# Varying a minibinder against a CheX-like domain protein

The target was a chemotaxis phosphatase CheX-like domain-containing protein from Micrococcales. The site was a mostly helical surface with adjoining loops, where acidic side chains lay among exposed methionines, leucines and alanines.

Target sequence: MTTLIAGDDVYAIAEELFTAMVDDEPGAVSQWFGDTPAWQVPVVAWVDLHGGWAGRASVTTERATADDLARALLQMGADEPVLEEDLHDAFGEVANVVGGNVKALLPTQGTLGLPQVADHDPGLPGSVLVTEVVLDWRGRPLVLRVRGAA

Starting minibinder, 93 residues: NKAAQKEKVRKDRSAFLERLIELQDENGTLSVKKALKLLNELIAKHDDTFAEIFQPAVDYLKSKGEKLDLKEVRELLRILRRAFSYYYFVVLR

Backbone model:
Amino acid sequence: MTTLIAGDDVYAIAEELFTAMVDDEPGAVSQWFGDTPAWQVPVVAWVDLHGGWAGRASVTTERATADDLARALLQMGADEPVLEEDLHDAFGEVANVVGGNVKALLPTQGTLGLPQVADHDPGLPGSVLVTEVVLDWRGRPLVLRVRGAA
Amino acid sequence: NKAAQKEKVRKDRSAFLERLIELQDENGTLSVKKALKLLNELIAKHDDTFAEIFQPAVDYLKSKGEKLDLKEVRELLRILRRAFSYYYFVVLR
């Protein structure tokens, strides 16, 4: 069976985002080969897709990893504290870019909801997991998920 | 082609941000005049759509006095990041 959104597509979207906006060089992310990620202080960013195909694109990682991502996106110092508003802006933008590029792969028209950031994924009732990609960024995992309405 | 345009934008973004951060003084403040000059130089390297998408950053700078404080520099960087992201991932898609 052919998936609507393949893992390789999501991986390519993420690799381009990190290369272009985060690390400014190729090879910034790779596939995660470690143990299944377990979070001590999880953070999730997501956007909902609306219209012809309803779904959600999300990024989950450890809070410390998301803070470093925000530092890179906002040109912050390595030890500069990341405030909640900075985290929500930067980590939410990651979800926005991933979601926008996932939407572009769909054959139907639609819109993106506003990015949301929280300490957990609130769930999308009736949805199924379409694809999941685990990235290795600077030796730390990030999980990208695409869920669709069944 | 789109790949060449994306590469140009990526390189120009990196160079622009590096130069902008170099303009900050020891307190993290930034001359509006110097930042605007650098931003106009960046805009001049690209098409009319780029100029349109970056207009909010130009307007932000023009709305300020002679210098941006650290909080205002961070807001400028947020505006610029959104503009670069939109051009790269939406316009050049």
């Amino acid at each position: 069976m052919t998936t609507l959104i393949a893992g390789d597509d999501v991986y390519a979207i993420a690799e381009e985002l990190f290369t272009a906006m985060v690390d400014d060089e190729p090879g910034a992310v790779s596939q995660w080969f470690g143990d299944t990620p377990a979070w001590q202080v999880p953070v999730v960013a997501w956007v909902d897709l609306h219209g012809g195909w309803a779904g959600r694109a999300s990024v989950t990682t450890e809070r410390a990893t998301a803070d470093d991502l925000a530092r890179a996106l906002l040109q912050m110092g390595a030890d500069e504290p990341v405030l909640e508003e900075d985290l929500h802006d930067a980590f939410g933008e990651v979800a926005n870019v991933v979601g926008g590029n996932v939407k572009a792969l769909l054959p139907t028209q639609g819109t993106l909801g506003l990015p949301q950031v929280a300490d957990h994924d609130p769930g999308l009732p009736g949805s199924v997991l379409v694809t999941e990609v685990v990235l290795d960024w600077r030796g730390r995992p990030l999980v990208l998920r695409v869920r669709g309405a069944a | 082609n789109k790949a060449a345009q994306k590469e140009k934008v990526r390189k120009d973004r990196s160079a622009f941000l590096e130069r902008l951060i170099e303009l900050q003084d020891e307190n993290g403040t930034l001359s509006v005049k110097k930042a605007l000059k650098l931003l106009n130089e960046l805009i001049a390297k690209h098409d009319d759509t780029f100029a349109e998408i970056f207009q909010p950053a130009v307007d932000y700078l023009k709305s300020k006095g002679e210098k941006l404080d650290l909080k205002e520099v961070r807001e400028l960087l947020r505006i610029l990041r959104r503009a670069f992201s939109y051009y790269y991932f939406v316009v050049l898609r």

In the starting model, the binder met the target mainly through helices 1 and 4. Along helix 1, K6, R10, R13 and S14 faced the target stretch from E16 to D24, while binder L17 and I21 rested against target Q75. Along helix 4, R74, R78, R81 and R82 formed salt bridges with an acidic patch made of target E80, D86 and D89. Farther down that helix, F84, Y88 and F89 gathered around target M21.

All structures and outcomes here were computed rather than measured, each effect coming from a comparison of predicted interfaces. Every mutant was made from, and judged against, the best design up to that point, called the reference.

## 1. S14→N

Replacing S14 in binder helix 1 with asparagine gave a predicted loss. The serine had made a hydrogen bond to target D24, whereas the asparagine only grazed that residue. Asparagine can donate hydrogen bonds too, but its donor sits farther from the backbone, so the short hydroxyl probably fitted the spacing better.

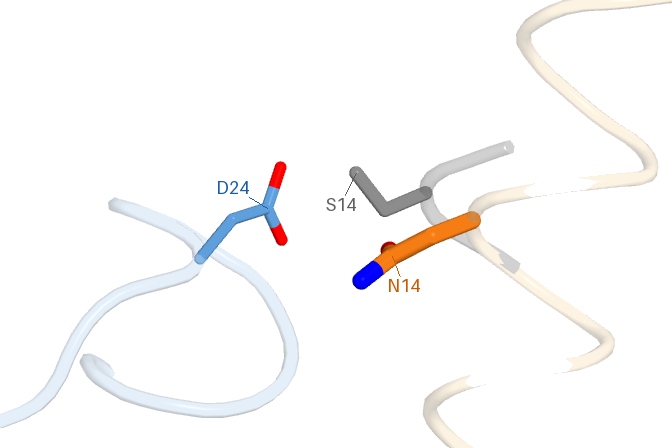
S14→N beside target D24, with the old side chain in gray, the new one in orange and the target residue in blue. Only one of the repeated predictions is pictured each time, with dashes for its possible hydrogen bonds; only those that persist from model to model count as bonds in the text.

## 2. F84→S

With F84→S in helix 4, the mutant ranked about level with the reference, still the starting design. Serine touched target M21 as the phenylalanine had, although binder R13 lost its hydrogen bond to the M21 backbone. Since removing a whole ring made so little difference, it apparently contributed little. The replacement was not kept.

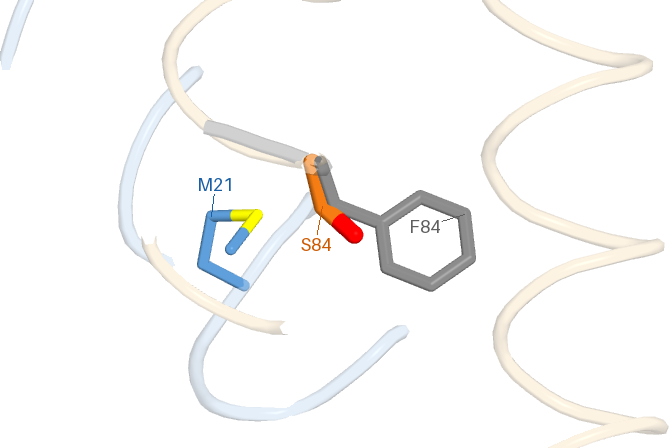
F84→S next to target M21.

## 3. F84→I

Isoleucine at the same position left the ranking essentially unchanged. It too lay against target M21, and elsewhere binder R74 picked up a contact with target M76. Aromatic, branched and small polar side chains had now performed alike, suggesting a permissive position. The reference retained F84.

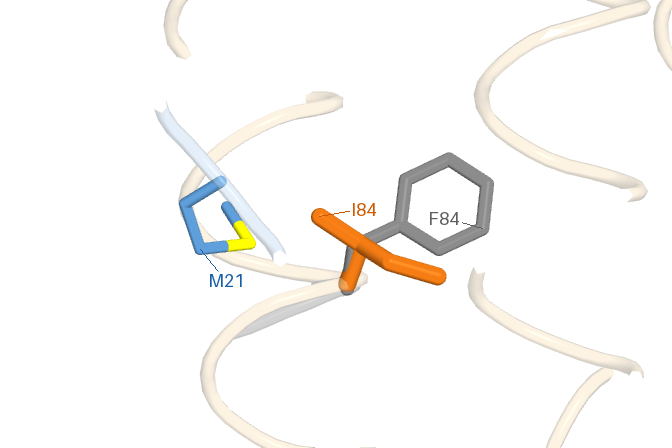
F84→I with target M21 alongside.

## 4. R74→V

The replacement R74→V, in binder helix 4, produced a large predicted loss. The arginine had formed a salt bridge with E80 in a target loop. With valine, the binder could not be placed reliably, so there were no new contacts to interpret. Valine has neither the charge nor the reach for that bridge, a plausible reason for the drop.

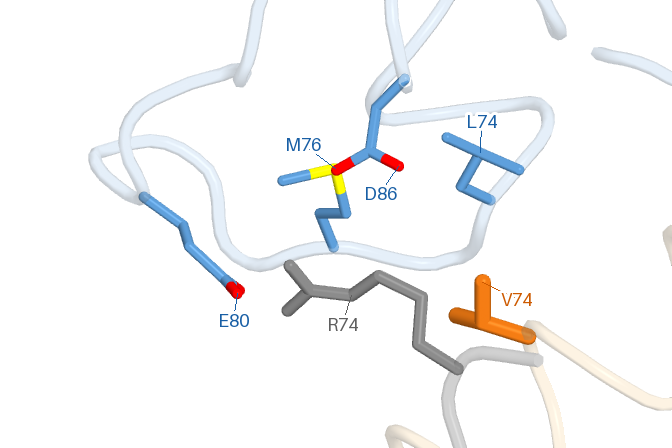
Binder R74→V near target L74, M76, E80 and D86.

## 5. R13→E

Changing R13 in helix 1 to glutamate made the design rank far worse. The arginine had hydrogen-bonded to the backbone of target A20 and M21 and leaned against M21; the mutant yielded no trustworthy bound arrangement. Glutamate cannot donate hydrogen bonds to backbone carbonyls, and it brings negative charge toward an already acidic surface. Either effect could have contributed.

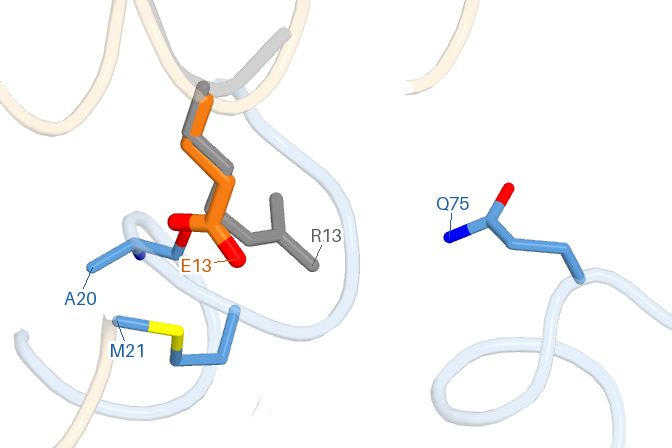
The R13→E mutant laid onto the earlier design's pose, with target A20, M21 and Q75.

## 6. Y88→R

Y88→R, late in helix 4, ranked far below the reference. The tyrosine had covered target E16, A20 and M21 while hydrogen-bonding to E16. The mutant's position on the target was uncertain. Arginine could in principle pair with E16, but it is a poor substitute for an aromatic ring over alanine and methionine. A nearby acid was apparently not enough to make positive charge useful here.

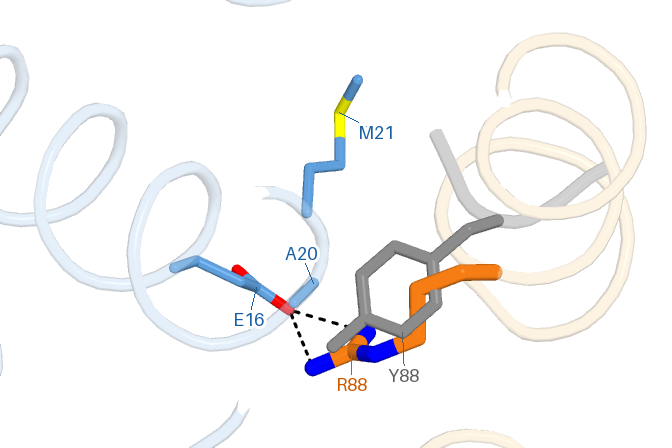
Y88→R alongside target E16, A20 and M21.

## 7. R74→G

Glycine in place of binder R74 brought a large predicted loss. It removed the side chain that had bridged to target E80, and no dependable complex emerged. Glycine may also have loosened helix 4, but valine had likewise ranked far worse, so the simplest shared explanation was the missing long, positive side chain.

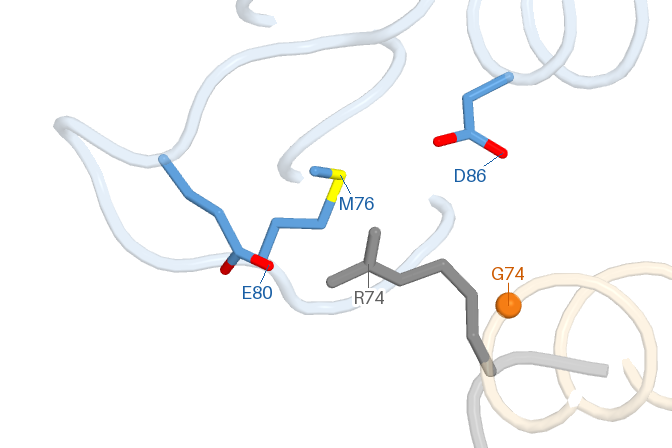
R74→G with target M76, E80 and D86.

## 8. R78→K

Exchanging R78 in helix 4 for lysine gave a large predicted gain. The arginine had formed salt bridges with target D86 and D89. Lysine kept the bridge to D86 and lay against target L74, D86 and D89, while neighbouring binder R74 gained contacts with target L74 and M76.

The charge was unchanged and the bridge to D89 was lost, so the benefit probably came from shape. The slimmer lysine may have let this part of the helix settle against the nonpolar residues beside the acids. This mutant became the reference.

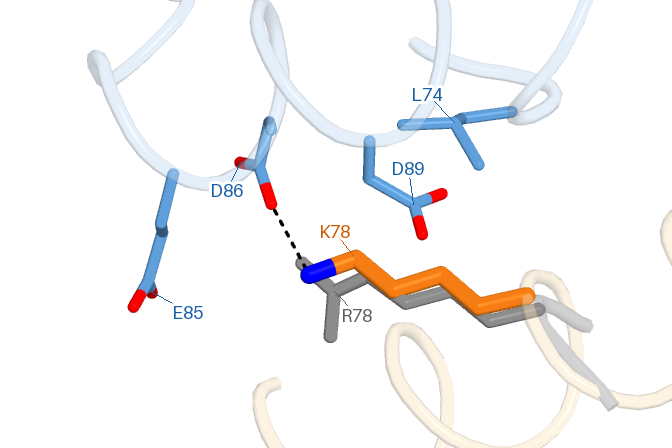
R78→K among target L74, E85, D86 and D89.

## 9. L17→Q

On the new reference, L17→Q in binder helix 1 made no appreciable difference to the ranking. Leucine had rested against target Q75, which glutamine scarcely reached. Binder R10 lost its contact with target T19 and its hydrogen bond to the D24 backbone, and binder R13 lost its bond to the target M21 backbone. Meanwhile, binder R81 and S85 gained contacts with target M21, and binder F84 with target A20. Gains on helix 4 may have offset losses on helix 1. The leucine stayed.

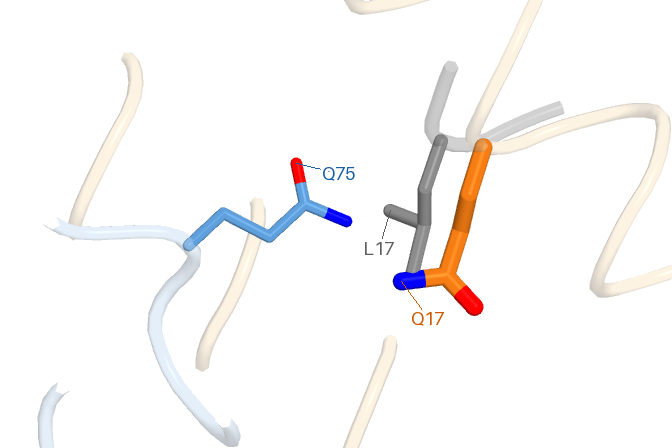
Binder L17→Q beside target Q75.

## 10. K78→Y

The mutant carrying K78→Y in helix 4 ranked far worse. Lysine had supplied a salt bridge to target D86 while fitting against target L74 and D89; with tyrosine, the modelling settled on no reliable placement. A rigid, neutral ring presumably suited this acidic spot poorly. Of the residues tried here, the slender cation ranked best.

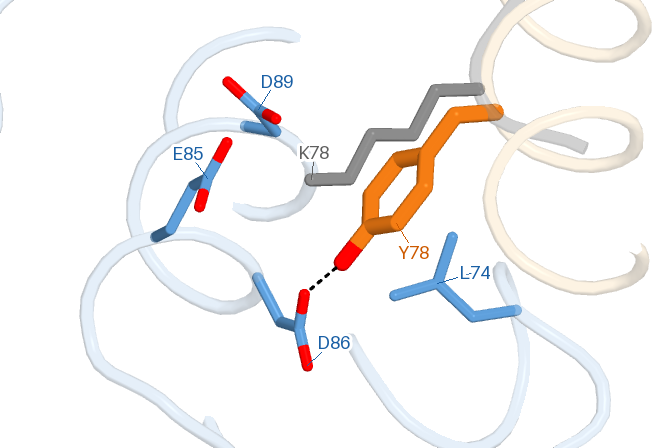
K78→Y with target L74, E85, D86 and D89.

## 11. I21→P + R74→K

Together, I21→P in helix 1 and R74→K in helix 4 gave a predicted loss. Binder I21 had touched target Q75, but proline made no consistent contact. In the reference, binder R74 bridged to both E80 and D86 of the target and lay against its L74 and M76; lysine held on to D86 alone. Binder R10 also lost contact with target T19.

Proline may have disturbed helix 1, and lysine may have been unable to span the acids as arginine did. Because the replacements came together, their shares of the loss could not be separated.

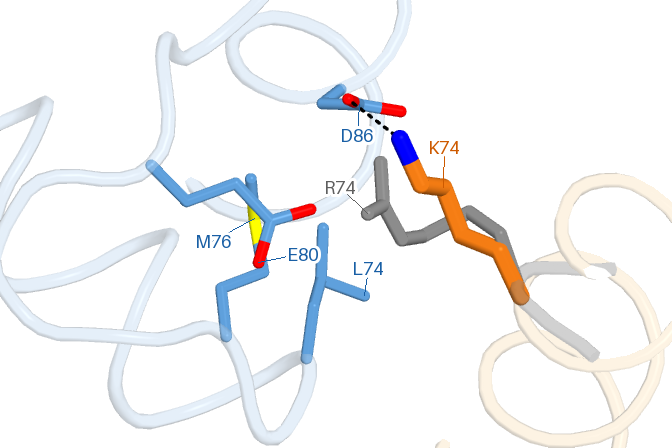
Binder R74→K near target L74, M76, E80 and D86.

## 12. S31→D

S31→D, in a binder loop, was neutral in the ranking. Neither serine nor aspartate made a lasting contact with the target, so the added negative charge was probably too far from the acidic site to matter. It was not carried forward.

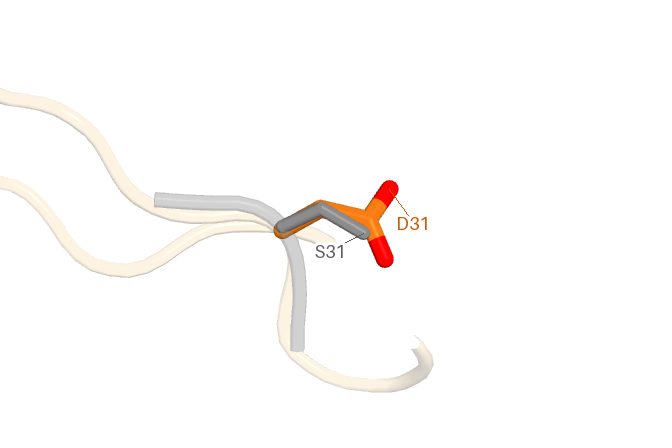
S31→D, with no target residue close enough to be drawn.

## 13. R74→V

Made this time on the reference containing K78, R74→V ranked far worse. It took away the arginine that engaged target L74, M76, E80 and D86, and the mutant's bound position could not be established. The benefit of K78 had evidently not made R74 dispensable.

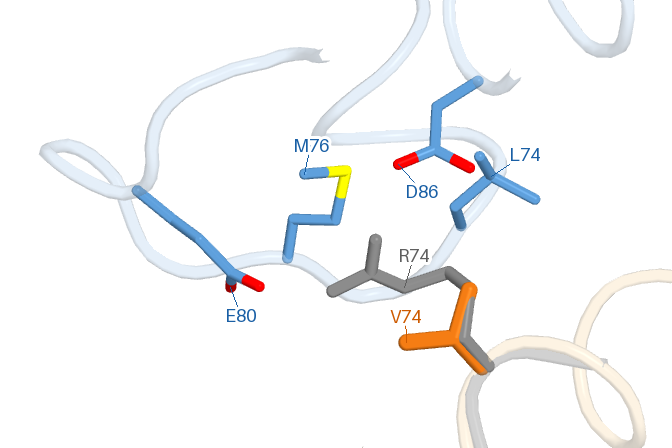
The R74→V mutant laid onto the earlier design's pose, with target L74, M76, E80 and D86.

## 14. L70→K + L77→F

The helix 4 pair L70→K + L77→F ranked better than the reference. Binder L70 had made no stable contact, and the lysine only brushed target E80. At binder position 77, phenylalanine lay against target Q75 just as leucine had.

These small contact changes did not explain the result. Lysine might have added longer-range attraction to the acidic surface, or the ring might have covered Q75 more fully, but neither replacement was tested alone. Both entered the reference, joining K78.

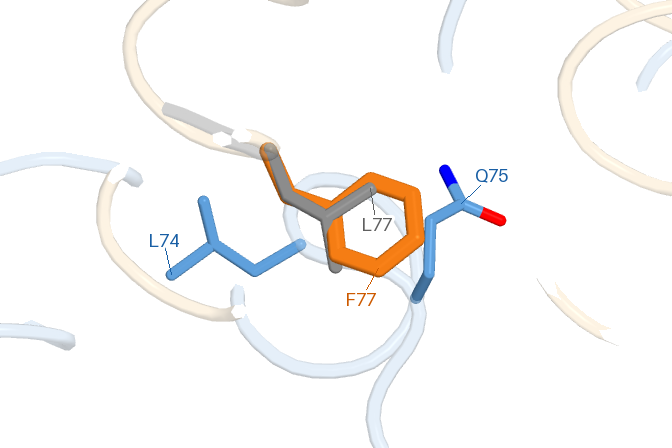
L77→F beside target L74 and Q75.

## 15. R81→M

Methionine in place of R81 in helix 4 yielded a predicted gain. The arginine had touched target L73, D89 and E93, with a salt bridge to D89. Methionine gave up D89, kept L73 and E93, and added target L74 and A90. Around it, binder K78 formed a salt bridge with target D89, binder F77 reached target L74, and binder S85 gained a contact with target M21 as F84 lost its own.

A flexible, nonpolar side chain probably suited this leucine- and alanine-lined patch better, particularly with K78 available to pair with D89. The replacement was kept.

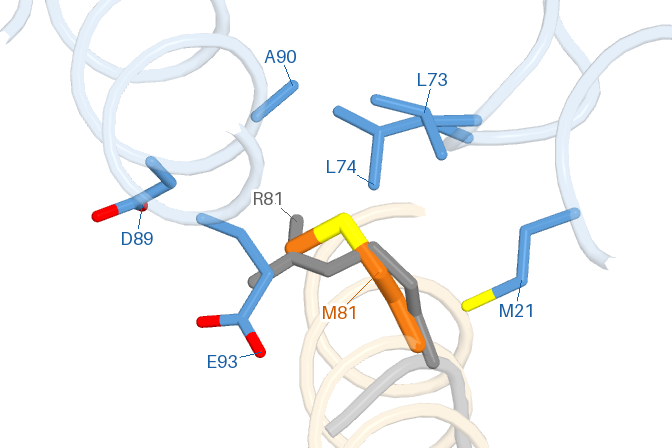
R81→M among target M21, L73, L74, D89, A90 and E93.

## The best design and what the target favored

The best design carried L70→K + L77→F + R78→K + R81→M, all in helix 4. It ranked far better than the start, and its interface was predicted with confidence.

Final sequence: NKAAQKEKVRKDRSAFLERLIELQDENGTLSVKKALKLLNELIAKHDDTFAEIFQPAVDYLKSKGEKLDKKEVRELFKILMRAFSYYYFVVLR

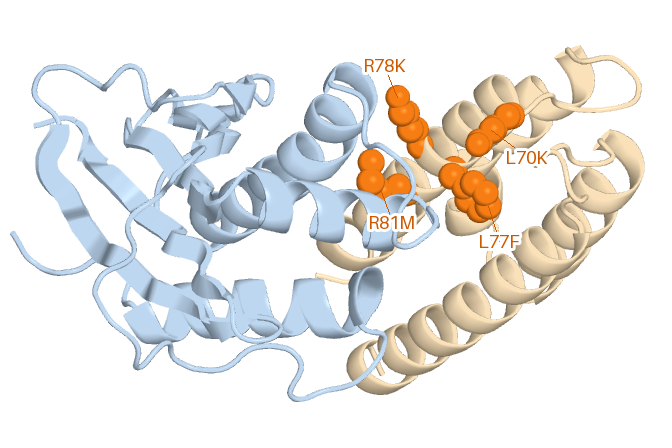
The whole final complex, with the target in pale blue, the binder in pale orange and the side chains that differ from the start as orange spheres.

The predictions favored a helix 4 that met the target's acids while covering the nonpolar residues between them. That meant arginine at binder position 74, reaching target E80 and D86; lysine at 78, beside target D86 and D89; and methionine at 81, against target L73, L74 and A90. Binder K70 and F77 were favored as a pair.

Across the target stretch from E16 to D24, the predictions favored well-placed hydrogen-bond donors: binder R13 to the backbone of target A20 and M21, the short S14 to target D24, and the aromatic Y88 to target E16. Binder K6, R10, S85, F89 and R93 also lay in the final interface but were never varied, so their importance remained untested. Binder positions 17, 31 and 84 tolerated the replacements tried.

The changes to avoid in the binder, by these predictions, were small neutral residues at 74, glutamate at 13, asparagine at 14, tyrosine at 78, arginine at 88, and proline at 21 combined with lysine at 74. Acidic as the site was, positive charge appeared to help most where the side chain's length and shape also fitted the surface beneath it.